# Tuning a helical minibinder against ThiS

The target is the sulfur carrier protein ThiS: MRVTVDVKGEETHEVDLETAEGTPAARSSPPTYAELLAAIDYSPHEVSVLVDGHPVPEDQPVETDEVTVLRLIKGG

The starting design is a 74-residue minibinder: SLRALRRRARRKARKLLRLIDIYEERGIGSPSEIRAYKKLVRIARGRLSVEQMRELIGMLESLIAMMEGVIAAQ

In silico complex, binder last:
Amino acid sequence: MRVTVDVKGEETHEVDLETAEGTPAARSSPPTYAELLAAIDYSPHEVSVLVDGHPVPEDQPVETDEVTVLRLIKGG
Amino acid sequence: SLRALRRRARRKARKLLRLIDIYEERGIGSPSEIRAYKKLVRIARGRLSVEQMRELIGMLESLIAMMEGVIAAQ
């Protein structure tokens, strides 16, 4: 599964969850948004993840191929 | 102006907080969903670029409309 992560005002990432996972484990659910953020080196504490304009919990499984991220800016 | 954008964002964030309070009071949404809404409020009150503020204001307006609709359907 390939997920497009649009970090507003910064960059867009393409993340392949099947490749990023390495080994298909006996998982009962897809990777979470927290795991998606870790794959692109973003801290869940400094971002809000949105799907279709709704913020989603970071511990929720990723079930969409398009994700928006808003990130706090620390000093210039 | 940047000040006008910050004022708009802060106004929308305050409205979102009131809707979150209603959600909590009526038991709408899971605790983790409520925490995600509250995190967005914290982001909206923080330091954002002009471009991010414009995007945020649009997203807040859509979210507020959705939450009001859910409350009205109760």
């Amino acid at each position: 599964m390939r997920v497009t992560v649009d970090v507003k005002g910064e960059e867009t990432h393409e993340v392949d969850l099947e490749t990023a996972e390495g080994t298909p484990a006996a998982r009962s659910s897809p990777p979470t948004y927290a795991e998606l953020l870790a794959a692109i080196d973003y801290s869940p504490h400094e971002v809000s993840v949105l799907v279709d304009g709704h913020p989603v919990p970071e511990d929720q499984p990723v079930e969409t191929d398009e994700v928006t991220v808003l990130r706090l800016i620390k000093g210039g | 102006s940047l000040r006008a954008l910050r004022r708009r964002a802060r106004r929308k964030a305050r409205k979102l907080l009131r809707l979150i309070d209603i959600y909590e009071e009526r038991g709408i949404g899971s605790p983790s969903e409520i925490r995600a809404y509250k995190k967005l409020v914290r982001i909206a009150r923080g330091r954002l670029s002009v471009e991010q503020m414009r995007e945020l204001i649009g997203m807040l307006e859509s979210l507020i409309a959705m939450m009001e609709g859910v409350i009205a359907a109760q």

The binder's second helix lies across target P44–V47 and the P55–P57 loop. Its following loop meets target L72 and I73, and its third helix reaches target K8, L50, H54 and L70.

All structures and binding outcomes here are computed, not measured. Each candidate is built from and compared with the current lead, initially the starting design. Mutations are always in the binder.

## 1. I43→N

I43, in the second helix, rests against target V47 and L72. Is I43→N likely to gain or lose affinity?

Prediction: Likely to lose affinity, so I43 stays. No reliable bound arrangement emerges. A polar amide probably suits these hydrophobic neighbours poorly.

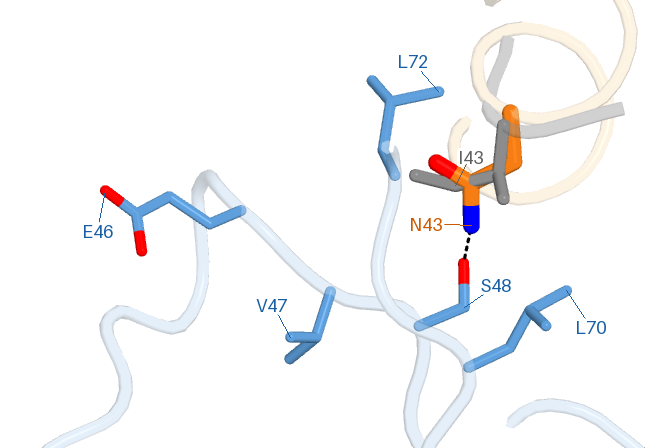
I43→N near target V47 and L72, with the old side chain gray, the new one orange and target residues blue. Dashes in these pictures mark polar contacts in a single prediction; the discussion ignores those that don't recur across predictions.

## 2. S32→E

S32, early in the second helix, touches target P57. Does S32→E give ThiS a stronger partner?

Prediction: No, an equivalent one, and S32 remains. Glutamate still touches P57, but its negative charge lies near target D59, which may cancel any benefit.

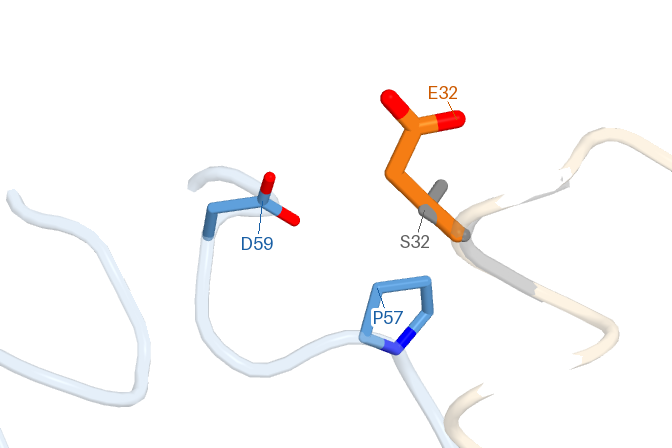
S32→E beside target P57 and D59.

## 3. K39→H

K39, in the second helix, hydrogen-bonds to the backbone of target P44 and V47 and forms a salt bridge with target E58. Is K39→H a downgrade?

Prediction: No, an upgrade that becomes the current lead. Histidine gives up the salt bridge, keeps the hydrogen bonds and settles against target H45 and S48. The ring's fit seems to outweigh the lost charge pair.

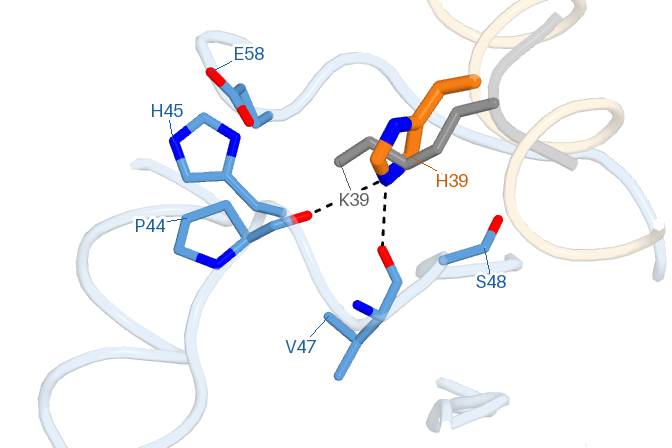
K39→H among target P44, H45, V47, S48 and E58.

## 4. K38→R and R42→Y

In the second helix, K38 makes no lasting target contact, while R42 hydrogen-bonds to the backbone of target H45. After K38→R and R42→Y, how does binding compare?

Prediction: It binds better, and both mutations carry forward. R38 likewise finds no steady partner, Y42 trades the hydrogen bond for contact with target L72, and binder M59 reaches target G53. Aromatic packing against leucine is a plausible cause, but neither mutation is tested alone.

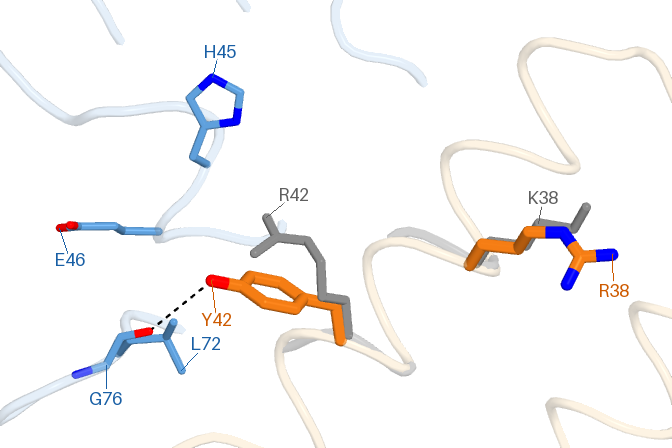
K38→R and R42→Y with target H45, E46 and L72.

## 5. R47→W

R47, in the binder's loop, leans on target I73, and their backbones hydrogen-bond. Is R47→W likely to raise or lower affinity?

Prediction: Likely to lower it, so R47 stays. The backbone bond survives, but the packing against I73 disappears. A rigid indole may be unable to lie where flexible arginine does.

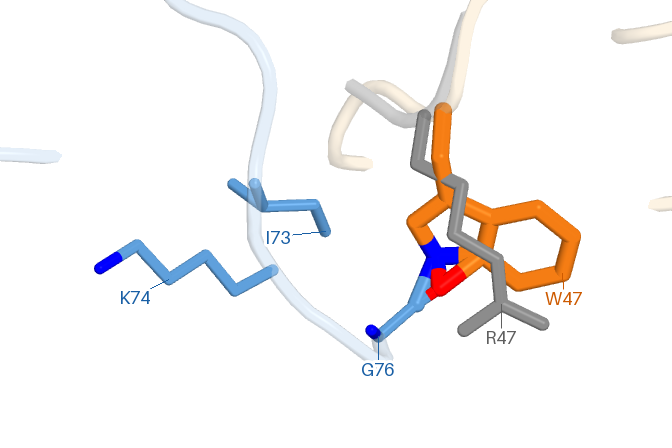
R47→W near target I73, K74 and G76.

## 6. L40→W

L40, in the second helix, sits against target L50 and P55. Does L40→W make a stronger partner?

Prediction: No, a much weaker one, and it is dropped. Tryptophan keeps those contacts and adds target S48, but binder Y42 loses target L72 and binder M59 loses target G53. Its bulk probably pushes other parts of the interface apart.

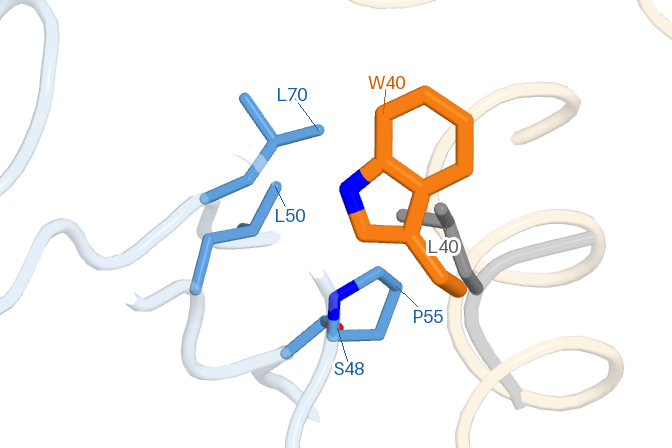
L40→W among target S48, L50, P55 and L70.

## 7. I43→V

In the current lead, I43 touches target E46, V47, S48 and L72. Should I43→V count as a downgrade?

Prediction: Yes, a downgrade, so the lead is unchanged. Valine retains only S48 and L72. Though still hydrophobic, it appears too short to fill the space.

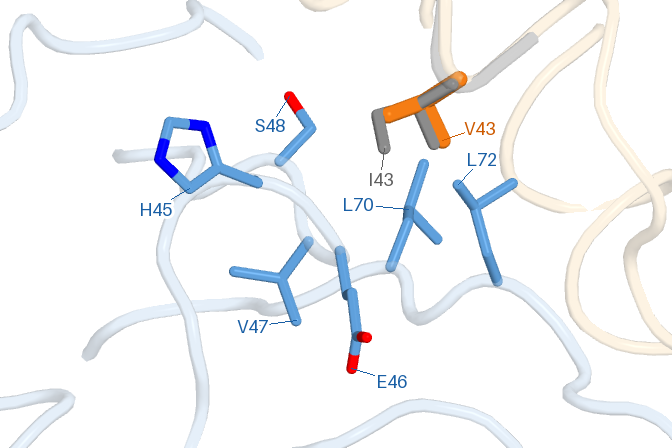
I43→V with target E46, V47, S48 and L72.

## 8. L63→M

L63, in the third helix, contacts target H54 and P55. How does the binder fare after L63→M?

Prediction: It binds better and becomes the current lead. Methionine touches only P55, while binder Y37 gains a hydrogen bond to target H54. The unbranched side chain may let nearby groups settle more comfortably.

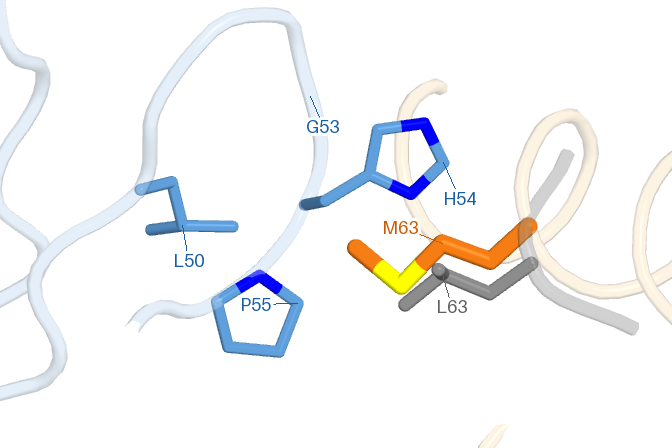
L63→M beside target L50, G53, H54 and P55.

## 9. H39→K and E55→M

H39 bonds to the target backbone at P44 and V47 and touches H45 and S48. E55, in the third helix, lies against target K8 in a salt bridge. Are H39→K and E55→M together likely to gain or lose affinity?

Prediction: Likely to lose a great deal, and neither is kept. K39 holds the backbone bonds and pairs with target E58, but lacks the ring's packing. M55 touches target K8, T68 and L70. Binder A36 leaves target P55–P57, although binder E33 gains P57. Candidate 3 makes the loss of histidine a suspect, but M55 may contribute.

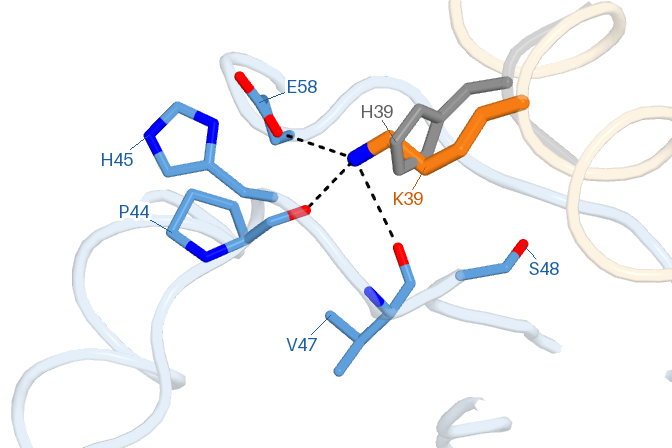
H39→K among target P44, H45, V47, S48 and E58.

## 10. L40→I and I43→Y

L40 contacts target L50 and P55, and I43 contacts target E46–S48 and L72. Do L40→I and I43→Y give ThiS a stronger partner?

Prediction: No, a far weaker one, so both are discarded. The binder cannot be placed with confidence, leaving no contacts to interpret. Crowding by tyrosine or isoleucine's different branching could be responsible.

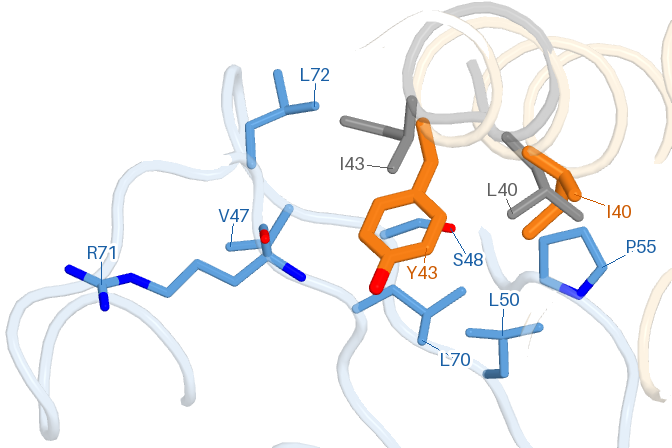
L40→I and I43→Y laid onto the earlier design's pose, near target V47, L50, P55 and L72.

## 11. H39→F

H39 rests on target H45 and S48 while hydrogen-bonding to the nearby target backbone. Is H39→F a step down?

Prediction: Yes, a large one, and H39 stays. Phenylalanine touches target H45, V47 and S48 but cannot form those bonds. Binder I43 also loses target E46, and binder Q52 its hydrogen bond to target E10. This position apparently needs polar atoms as well as a ring.

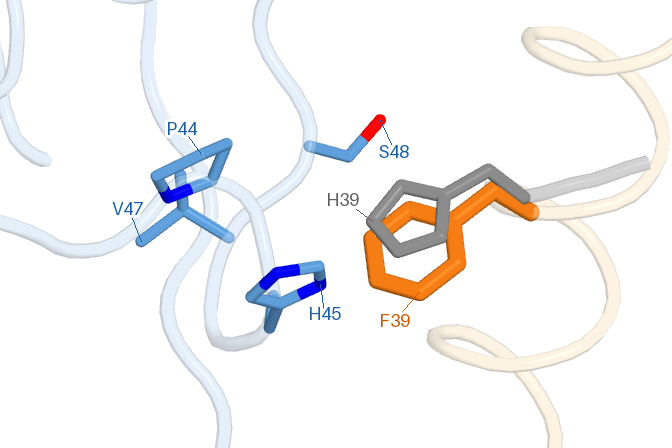
H39→F beside target P44, H45, V47 and S48.

## 12. M59→A

M59, in the third helix, lies on target L50 and L70. Following M59→A, how does binding compare?

Prediction: It binds better, making this the current lead. Alanine keeps only L50, but binder L48 gains target R71, and binder E55 gains target T68 and L70. Binder A36 loses target P55 and V56, and binder Y37 its bond to target H54. Removing bulk may let the third helix sit closer to the target's strand.

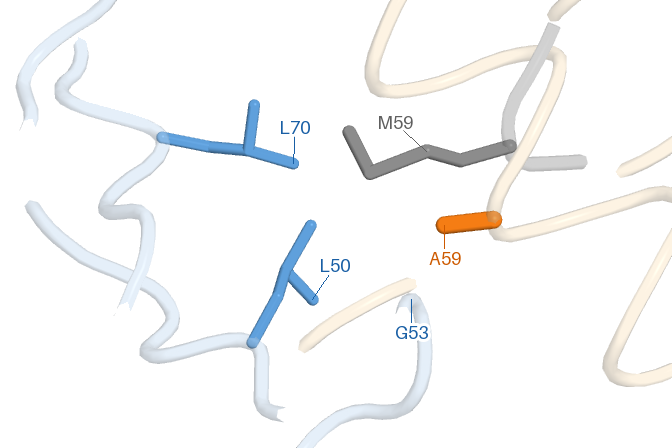
M59→A near target L50, G53 and L70.

## 13. I43→W

I43 now nestles against target E46, V47 and L72. Is affinity likely to rise or fall with I43→W?

Prediction: Likely to fall sharply, so I43 remains. Tryptophan hydrogen-bonds to target S48 and contacts L70–L72. However, binder H39 loses its bond to target P44 and its contact with S48, and binder S32 leaves target P57. The large ring probably displaces its neighbours.

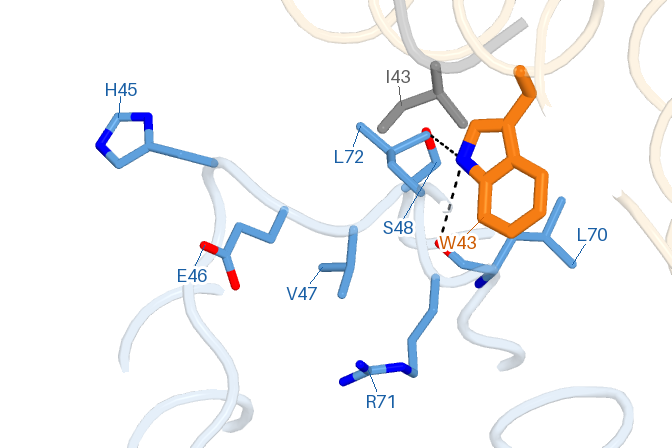
I43→W among target V47, S48, L70, R71 and L72.

## 14. S62→H

S62, in the third helix, hydrogen-bonds to target H54. Does S62→H make a stronger partner?

Prediction: No, a comparable one, and S62 stays. The new histidine touches H54 without that bond. Binder Y37 gains packing and a hydrogen bond there, while binder M66 loses contact. These exchanges seem to balance.

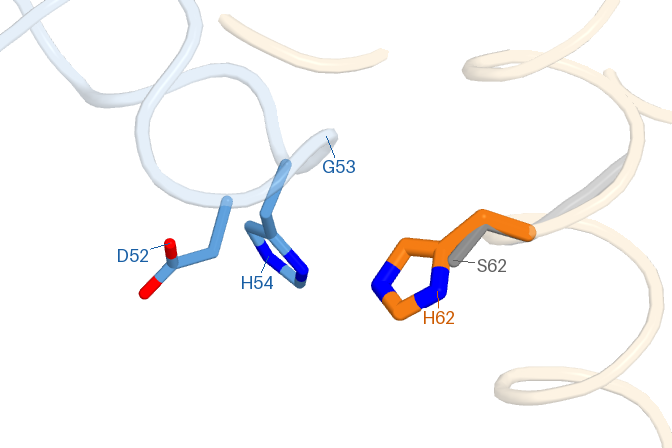
S62→H beside target D52, G53 and H54.

## 15. E55→Y

E55 now rests on target T68 and L70. Is E55→Y a downgrade?

Prediction: No, essentially a lateral move, so E55 remains. Tyrosine adds target K8 and L50, but binder A59 loses L50 and binder L48 loses target R71. Binder E51 swaps its hydrogen bond to target G9 for simple contact. The ring's gains may come at its neighbours' expense.

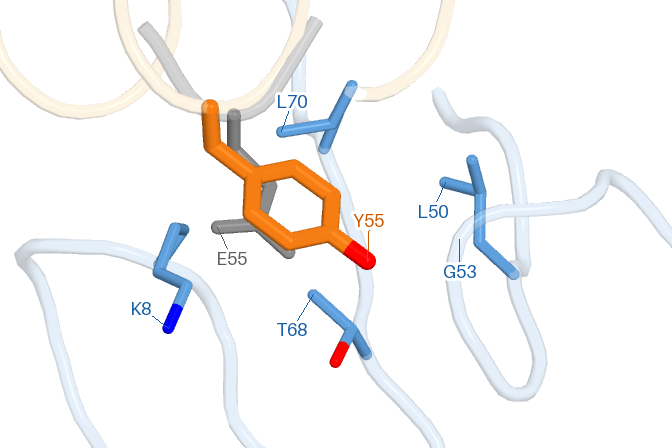
E55→Y with target K8, L50, T68 and L70.

## 16. M63→A

In the current lead, M63 touches both target H54 and P55. How does binding compare after M63→A?

Prediction: It binds worse, and M63 is kept. Alanine reaches only P55, and binder S32, H39 and I43 lose target P57, S48 and V47, respectively. Binder R35 gains a salt bridge to target E58, and binder E55 pairs with target K8 and touches L50. These additions apparently cannot replace the lost packing.

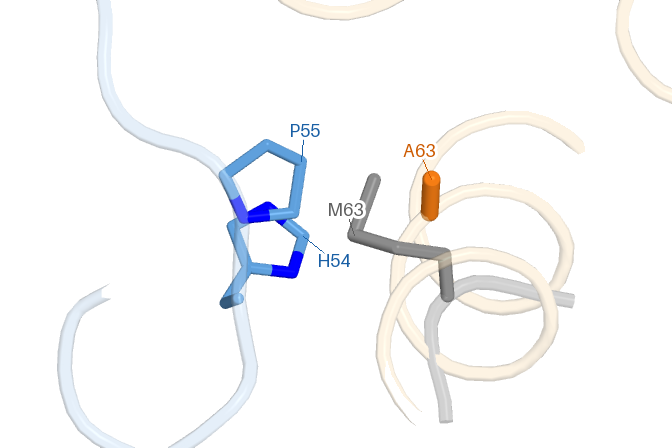
M63→A beside target H54 and P55.

## What ThiS wants from a binder

The best design is candidate 12, carrying K38→R, K39→H, R42→Y, M59→A and L63→M. It is predicted to bind far better than the start, with a confidently modelled interface.

Its sequence is: SLRALRRRARRKARKLLRLIDIYEERGIGSPSEIRAYRHLVYIARGRLSVEQMRELIGALESMIAMMEGVIAAQ

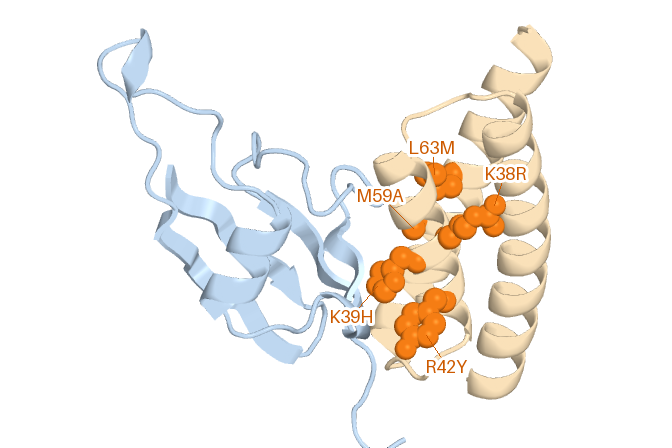
The final complex, with the target pale blue, the binder pale orange and side chains that differ from the start as orange spheres.

The predictions favor a closely fitted second helix. Histidine at binder position 39 combines packing with hydrogen bonds to the target backbone. Medium-sized hydrophobic side chains suit positions 40 and 43, with leucine against target P55 and isoleucine between target V47 and L72. Binder Y42 also covers L72, though its predicted benefit is seen only alongside R38.

Beyond that helix, they favor arginine at 47 along target I73, a small residue at 59 over target L50, and flexible methionine at 63 against target H54 and P55. Positions 32, 55 and 62 tolerate the single mutations tried. The predictions argue against tryptophan at 40, 43 or 47, a shorter or polar residue at 43, a nonpolar ring at 39, and alanine at 63.